Designing a minibinder against a bacterial glucan branching enzyme: a swap-by-swap walkthrough

The target was the 1,4-alpha-glucan branching enzyme from a member of the Planctomycetota, or possibly just one domain of it. Enzymes of this family add the branch points in glycogen.

Target sequence: MSRTKTRRSVTKPVTKSKSTSKRTTDHKEIMKWAENRGGQPAAVKRTRGSKETGLIRIDFPGYSGSKSLEHISWDDFFKKFDKSKLQLVYQDKTKDGKKSRFNRLVKIKK

The site was mostly strands and the loops between them. It was rich in arginine and lysine (Arg57, Arg101, Arg104, Lys107), with greasy or aromatic residues such as Leu55, Tyr63, Leu86, Phe102 and Val106 set among them. The binder was a 68-residue helical minibinder that met this surface with its first loop, helix 1 and helix 3.

Starting binder: QYLSDREMYRLDDITEQYIIEAYALVKKDPRAKRRILRRIKRRLRRRLRRRGVSEKDIELLLSRIDRV

The two are predicted to dock like this:
Amino acid sequence: MSRTKTRRSVTKPVTKSKSTSKRTTDHKEIMKWAENRGGQPAAVKRTRGSKETGLIRIDFPGYSGSKSLEHISWDDFFKKFDKSKLQLVYQDKTKDGKKSRFNRLVKIKK
Amino acid sequence: QYLSDREMYRLDDITEQYIIEAYALVKKDPRAKRRILRRIKRRLRRRLRRRGVSEKDIELLLSRIDRV
């Protein structure tokens, strides 16, 4: 059993990089990042229609308002992602070194 | 700049409310889309600033309105 009670006394070298955010349009990179954190592709229900995927998000069931989201396939997610000309802005780690779930789906600007 | 998961979800939920409103208004009056989105982005920007959200993350959140 881990008995170390104070994590602050055991500090890794802290490199305060200004930006820990990464940007990507690579489908495999996005899938890997999301699935390693329990993330699933989803769309906002109220923006869906019979021929519309709707506004897409990555859903993390432990923290999301799942009532407003519908899970979709990665294929449908990436079809909408590419059509909408999006990129994923994301972080690998939190300030404390744990896996981050920070992500933003944003339009690529010229 | 670091955000906790809880704050990220809270900001996403707030932004989603504005996206849903924009979607509904644009559907009712598609010819006014540019004006509708500009007005909603201004309101969302004000709300995010009051919460102390960084200008960089504000711009990322506002860009989601452009997806409508």
């Amino acid at each position: 059993m881990s008995r170390t009670k104070t994590r602050r006394s055991v500090t890794k070298p802290v490199t305060k990089s200004k930006s820990t955010s990464k940007r990507t349009t690579d489908h495999k990179e996005i899938m890997k990042w999301a699935e390693n954190r329990g993330g699933q592709p989803a769309a906002v229900k109220r923006t869906r229609g019979s021929k519309e995927t709707g506004l897409i998000r990555i859903d993390f069931p432990g923290y999301s308002g799942s009532k407003s989201l519908e899970h979709i396939s990665w294929d449908d997610f990436f079809k909408k992602f590419d059509k909408s000309k999006l990129q994923l802005v994301y972080q690998d780690k939190t300030k404390d070194g744990k896996k981050s779930r920070f992500n933003r789906l944003v339009k690529i600007k010229k | 700049q670091y955000l906790s998961d809880r704050e990220m979800y809270r900001l996403d939920d707030i932004t989603e409310q504005y996206i849903i409103e924009a979607y509904a208004l644009v559907k009712k009056d598609p010819r006014a889309k540019r004006r509708i989105l500009r007005r909603i982005k201004r309101r969302l920007r004000r709300r995010l600033r009051r919460r102390g959200v960084s200008e960089k993350d504000i711009e990322l959140l506002l860009s989601r309105i452009d997806r409508v």

Every structure and every effect on binding described here was computed, taken from how a structure prediction model scored the interface, and none was measured. Swaps were tried on the incumbent, meaning the best design so far.

The first candidate carried glutamate in place of Tyr2 and glutamine in place of Tyr9. Adding this pair to the binder should make binding weaker, by the model's estimate, so the incumbent stayed. Tyr2, in the first loop, had rested against target Thr94 and Lys95, and Tyr9, on helix 1, against target Phe60 and Tyr63. The new side chains had no reliable placement to read. Losing two aromatic surfaces probably hurt, though the pair can't be separated.

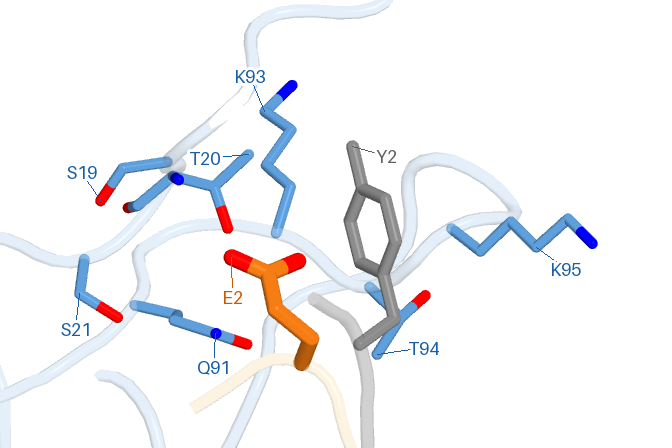
Close-up of glutamate in place of Tyr2, laid onto the earlier design's pose, near target Gln91, Thr94 and Lys95, with the old side chain gray, the new one orange and the target blue. These views use one predicted model apiece and draw its polar contacts as dashes; only those that persist from model to model count as bonds in the text.

Next came phenylalanine in place of Leu11, glutamine in place of Asp12 and asparagine in place of Asp57. Upon this triple swap, the complex with the target was predicted to form far less readily, and the incumbent was kept. Leu11 had only grazed target Arg104. Asp12 on helix 1 had paired its charge with target Arg57 and Arg104, and Asp57 on helix 3 with Arg104. Both acids became neutral, which likely cost attraction to the arginines, but no single swap can be blamed.

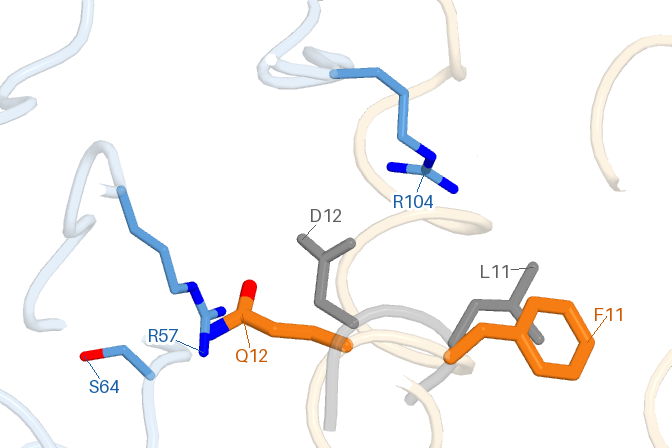
Close-up of glutamine in place of Asp12 and phenylalanine in place of Leu11, laid onto the earlier design's pose, near target Arg57 and Arg104.

Another candidate put leucine in place of Asp66, near the end of helix 3. According to the prediction, the Leu66 variant binds the target far worse than the incumbent, which therefore stood. Asp66 had made only slight contact with target Lys107, and the model gave no dependable position for the leucine. A plausible reason is charge: an acid suits a lysine, and leucine has none to offer.

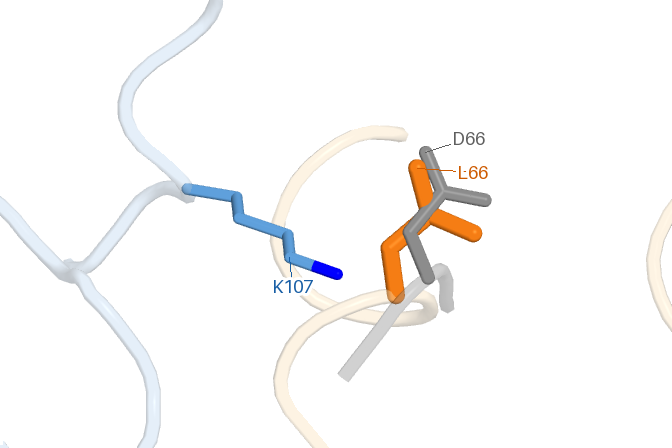
Close-up of leucine in place of Asp66, laid onto the earlier design's pose, near target Lys107.

Then lysine went in place of Asp12, together with aspartate in place of Leu60. Following these swaps, this binder was expected to bind the target much less tightly, so neither was carried forward. Asp12 had paired with target Arg57 and Arg104, while Leu60 on helix 3 had sat against target Val89, Arg104 and Val106. The lysine set like charge facing like, and the aspartate took a greasy side chain away from the valines. Either could have done the damage; the test doesn't say which.

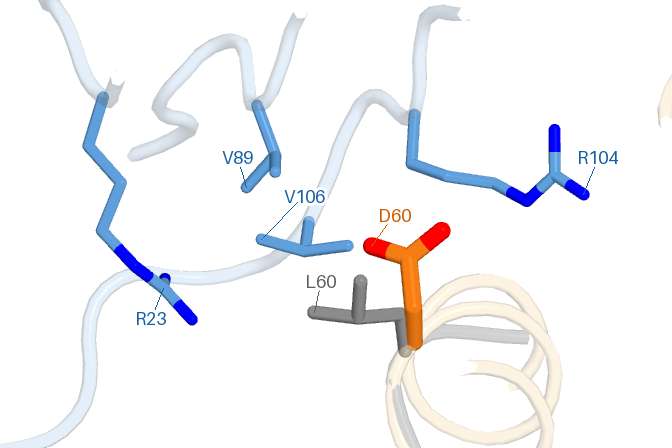
Close-up of aspartate in place of Leu60, laid onto the earlier design's pose, near target Arg23, Val89, Arg104 and Val106.

Aspartate in place of Glu16 was a subtler swap, since it kept the charge and shortened the side chain. Adding it to the binder should make binding weaker, the model predicted, and the incumbent held. Glu16, midway along helix 1, had lain against target Val44 and formed a salt bridge with target Arg57. The aspartate's own contacts couldn't be read with any confidence. Its shorter reach may have suited that pose less well.

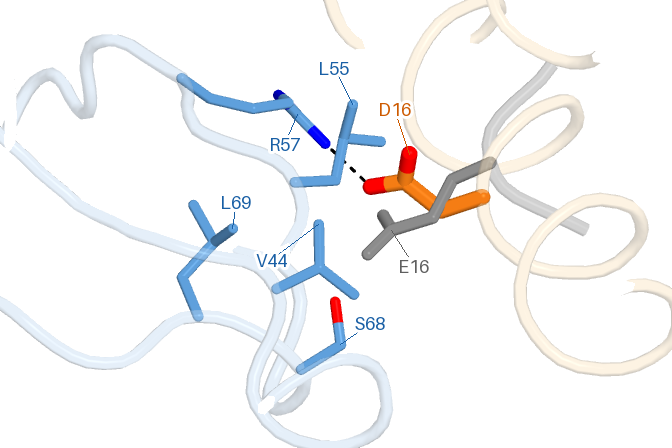
Close-up of aspartate in place of Glu16, near target Val44, Leu55 and Arg57.

Tryptophan in place of Arg6 followed, early on helix 1. Upon this swap, the complex was predicted to form far less readily, and the incumbent stayed. Arg6 had no lasting contact with the target, so there was no obvious interaction to lose, and the tryptophan had no trustworthy placement. The contacts don't explain the size of the drop; the bulk of tryptophan is one possible cause.

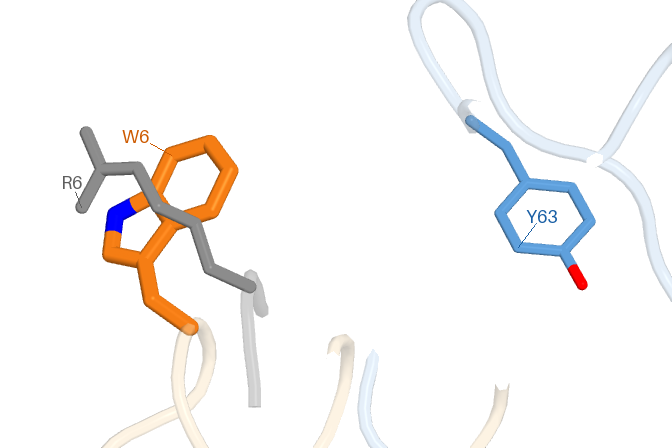
Close-up of tryptophan in place of Arg6, near target Tyr63.

Asparagine in place of Ser63 was tried on helix 3. According to the prediction, the Asn63 variant binds the target better than the incumbent, and it became the new one. Ser63 had hardly met target Val106. Asn63 lay against target Val106 and Lys107, and its side chain hydrogen-bonded to the backbone of Lys107. The larger, still polar side chain probably helped by reaching a partner that serine had not.

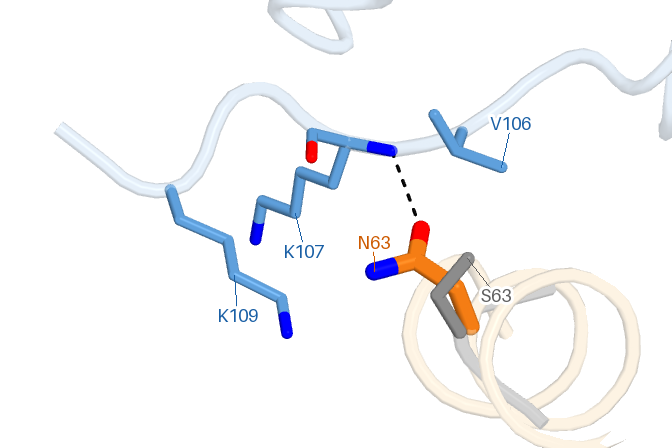
Close-up of asparagine in place of Ser63, near target Val106, Lys107 and Lys109.

On that design, aspartate went in place of Asn63 and also in place of Arg67, one helical turn further along. Following both swaps, this binder was expected to bind the target more tightly, and the pair was carried forward. Asp63 kept contact with target Lys107 but lost the hydrogen bond to its backbone. Arg67 had touched target Leu86 and hydrogen-bonded to the backbone of Leu105; Asp67 instead met Ser84 and formed a salt bridge with Lys107. The binder also shifted, and Asp5 lost its salt bridge with target Arg101. Putting acids near a lysine is the likeliest benefit, shared between two swaps.

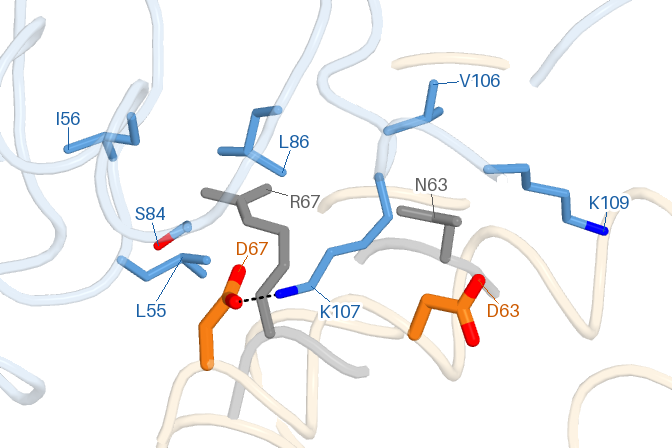
Close-up of aspartate in place of Arg67 and of Asn63, near target Ser84, Leu86, Val106 and Lys107.

The next candidate combined aspartate in place of Glu16, asparagine in place of Asp63 and glutamine in place of Asp67. Adding all three to the binder should make binding much tighter, according to the model, and this became the incumbent. Asp16 kept the contact with target Leu55 and the salt bridge with Arg57. Asn63 touched Val106 and bonded backbone to backbone with Lys107, while Gln67 lay against Leu86 and gave up the salt bridge with Lys107. The pose moved again: Asp5 regained its salt bridge with target Arg101, and Tyr23 lost its contacts with Thr47 and Glu52. The recovered charge pair may have contributed, but the three swaps can't be ranked. The shorter acid at 16 had looked unfavorable alone in the earlier design, so its effect may depend on the pose.

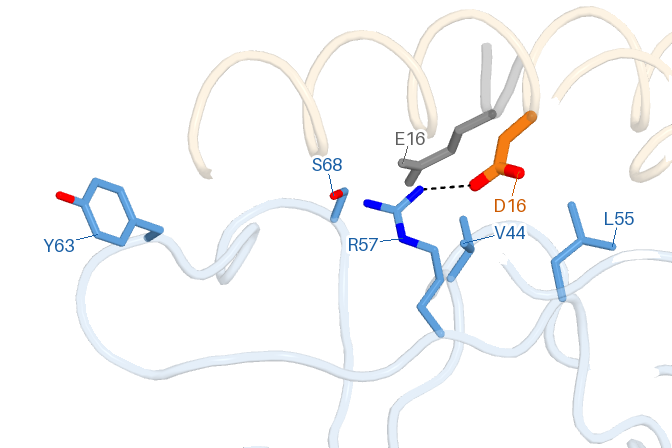
Close-up of aspartate in place of Glu16, near target Val44, Leu55, Arg57 and Tyr63.

Tyrosine in place of Gln1 came next, at the very start of the first loop. Upon this swap, the complex was predicted to form more readily, and the tyrosine was kept. Gln1 had no steady contact in the incumbent. Tyr1 rested against target Ser21, Gln91 and Phe102, its backbone hydrogen-bonded to Gln91, and neighboring Leu3 gained contact with Phe102. A large aromatic ring probably covered this patch better than glutamine's slim polar chain.

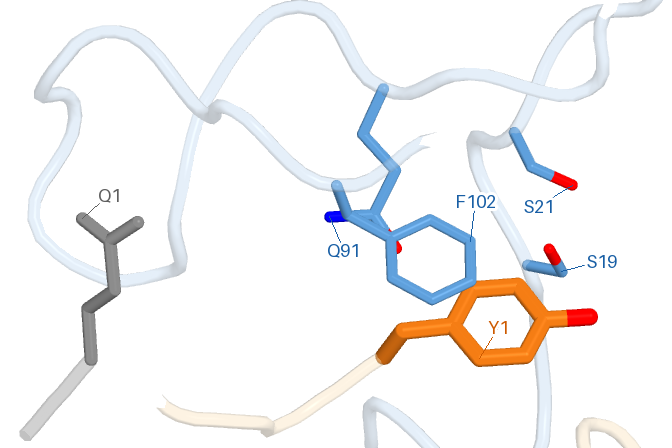
Close-up of tyrosine in place of Gln1, with the old binder laid onto the new pose, near target Ser21, Gln91 and Phe102.

Two swaps on helix 1 were then paired: glutamate in place of Tyr9 and asparagine in place of Asp13. According to the prediction, the double variant binds the target far worse than the incumbent, which stayed. Tyr9 had hydrogen-bonded to target Asp59 and the backbone of Phe60 while touching Tyr63; Glu9 kept only Tyr63. Asp13 had a salt bridge with target Arg57, whereas Asn13 turned to Tyr63. Loss of that charge pair is a reasonable suspect, but the effects weren't separated.

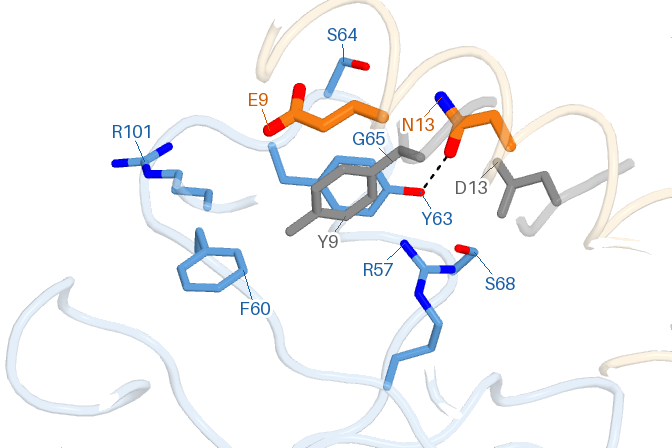
Close-up of glutamate in place of Tyr9 and asparagine in place of Asp13, near target Arg57, Phe60 and Tyr63.

Asparagine in place of Asp5 tested the start of helix 1. Following this swap, this binder was expected to bind the target much less tightly, and Asp5 was retained. Asp5 had both touched target Arg101 and formed a salt bridge with it. Asn5 still touched Arg101 and hydrogen-bonded to its backbone, but the binder shifted, and Met8's backbone lost its hydrogen bond to Arg104. The two side chains are nearly the same size, so the missing negative charge is the likely reason.

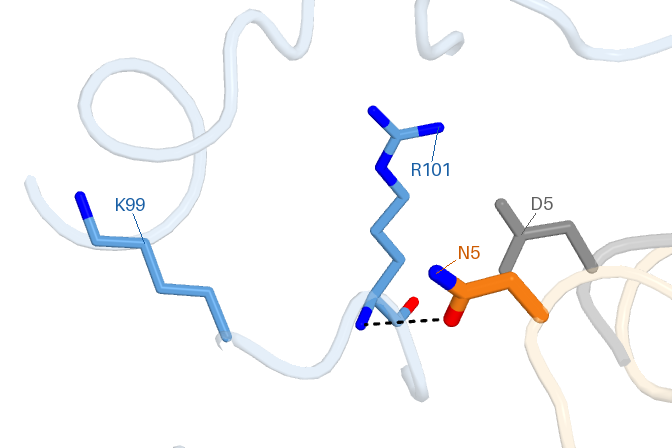
Close-up of asparagine in place of Asp5, near target Lys99 and Arg101.

Lysine in place of Gln67 was next on helix 3. Adding it to the binder should make binding much weaker, the model predicted, so Gln67 remained. The lysine still lay against target Leu86 and even gained a hydrogen bond to the backbone of Leu105. Elsewhere, Tyr1 lost Ser21, and Tyr9 lost its hydrogen bond to Asp59. An added positive charge beside a basic surface probably outweighed the local gain.

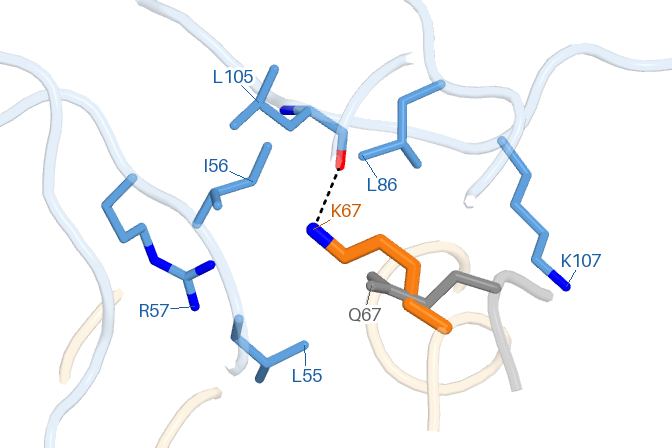
Close-up of lysine in place of Gln67, near target Arg57, Leu86, Leu105 and Lys107.

Leucine in place of Met8 traded one greasy side chain for another on helix 1. Upon this swap, the complex was predicted to form less readily, and the methionine stayed. Leu8 still rested against target Arg101 and Phe102, but the backbone hydrogen bond from position 8 to Arg104 was gone. On helix 3, Arg64 lost its hydrogen bond to the backbone of Leu105. Both side chains are hydrophobic, so that property can't explain the drop; a slightly poorer fit is possible.

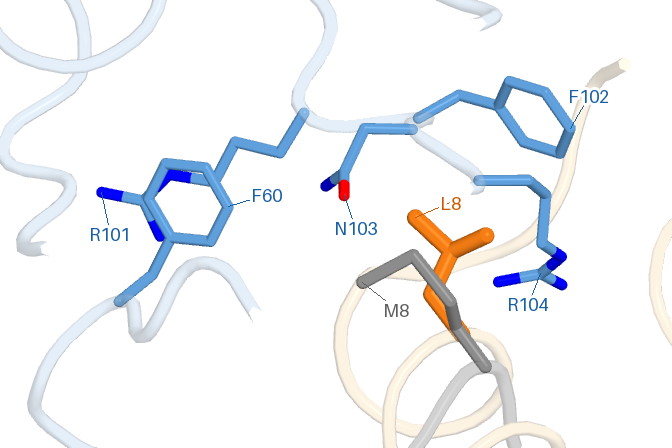
Close-up of leucine in place of Met8, near target Phe60, Arg101, Phe102 and Arg104.

Histidine in place of Tyr1 revisited the first loop. According to the prediction, the His1 variant binds the target worse than the incumbent, which was left unchanged. Tyr1 had covered target Ser21, Gln91 and Phe102, with a backbone hydrogen bond to Gln91. His1 held no steady contact at all. Its ring is smaller and more polar, which probably suited this patch less.

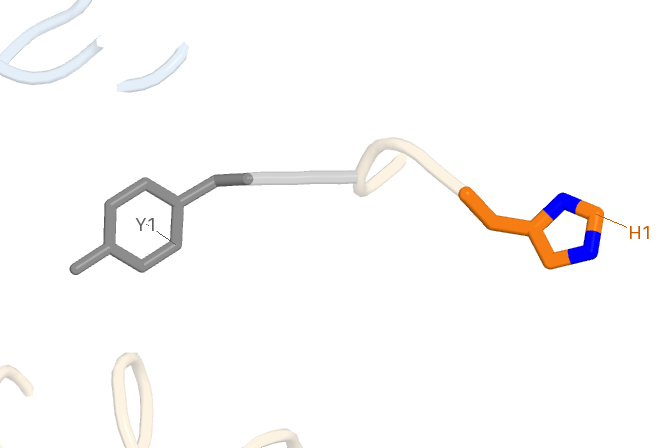
Close-up of histidine in place of Tyr1, with the old binder laid onto the new pose and no target residue close enough to be drawn.

Histidine in place of Tyr9 gave a single-swap look at that helix 1 position. Following it, this binder was expected to bind the target about as tightly as the incumbent, and Tyr9 was kept. The histidine held on to target Tyr63 but lost the hydrogen bonds to Asp59 and the backbone of Phe60. The prediction therefore gave those two bonds little net weight, perhaps because an aromatic ring still faced Tyr63.

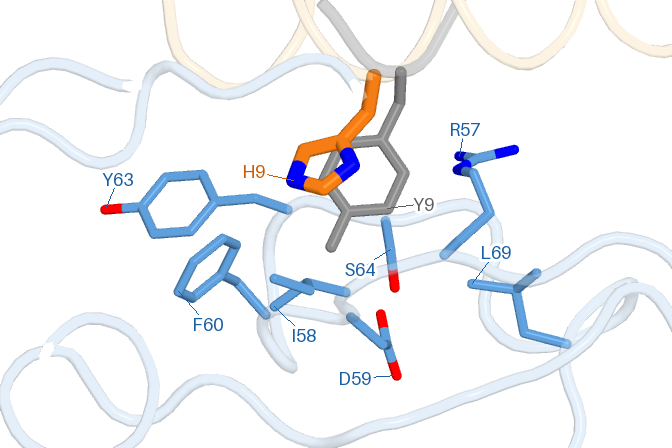
Close-up of histidine in place of Tyr9, near target Asp59, Phe60 and Tyr63.

Leucine in place of Tyr1 was combined with tryptophan in place of Gln67. Adding both to the binder should make binding much weaker, by the model's reckoning, and the incumbent stood. Tyr1 had its contacts with target Ser21, Gln91 and Phe102, and Gln67 lay against Leu86. Neither replacement had a placement worth interpreting. Leucine lacks tyrosine's ring and tryptophan is far bulkier than glutamine, so either may have been at fault.

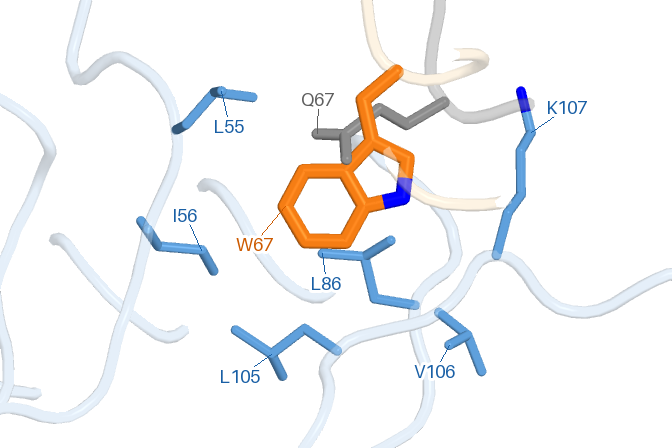
Close-up of tryptophan in place of Gln67, near target Leu55, Leu86, Leu105 and Lys107.

The best design overall was the one that gained Tyr1, and it was predicted to bind far better than the start. It differed by four swaps: tyrosine in place of Gln1, aspartate in place of Glu16, asparagine in place of Ser63 and glutamine in place of Arg67.

Best binder: YYLSDREMYRLDDITDQYIIEAYALVKKDPRAKRRILRRIKRRLRRRLRRRGVSEKDIELLLNRIDQV

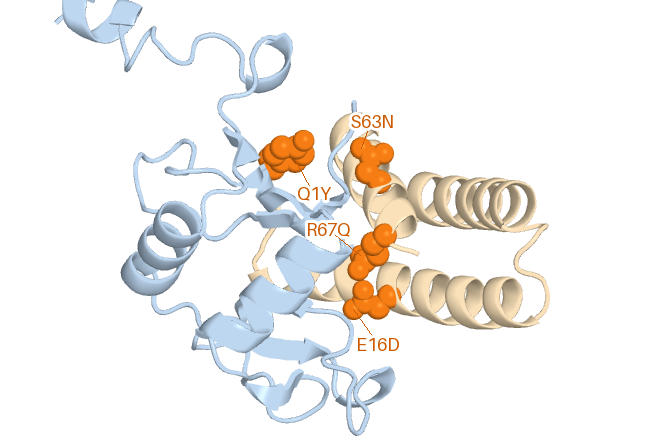
The whole final complex, with the target pale blue, the binder pale orange and the side chains that differ from the start shown as orange spheres.

So what does this target want? Above all, the predictions favored acids facing its basic residues. In the best design, binder Asp5 paired with target Arg101, Asp12 and Asp57 with Arg104, Asp13 and Asp16 with Arg57, and Asp66 with Lys109. The evidence is clearest at 5 and 66, where single swaps that removed the charge were predicted to cost a lot. At 12, 13 and 57 the losses came in combinations, so those remain likely rather than shown. At 16, keep an acid, but expect the better length to depend on the pose.

Greasy contacts fill the gaps. Leu60 sat against target Val89, Phe102 and Val106, and a charge there is probably a poor idea, though it was only tested alongside another swap. Met8 was favored over leucine. Position 1 favored tyrosine over glutamine and histidine, with leucine doubtful because it was tested in company. Position 9 accepted tyrosine or histidine about equally; glutamine and glutamate appeared only in losing pairs.

On helix 3, position 63 favored asparagine over serine, a polar side chain close to target Val106 and Lys107. Position 67 did best with neutral glutamine against Leu86. Lysine was clearly disfavored there, and tryptophan is suspect. Tryptophan at position 6 is also best avoided, although the contacts don't say why. In short, the predictions favor keeping the acids, adding no positive charge at 12 or 67, and rechecking the whole pose after each swap, because distant contacts often moved too.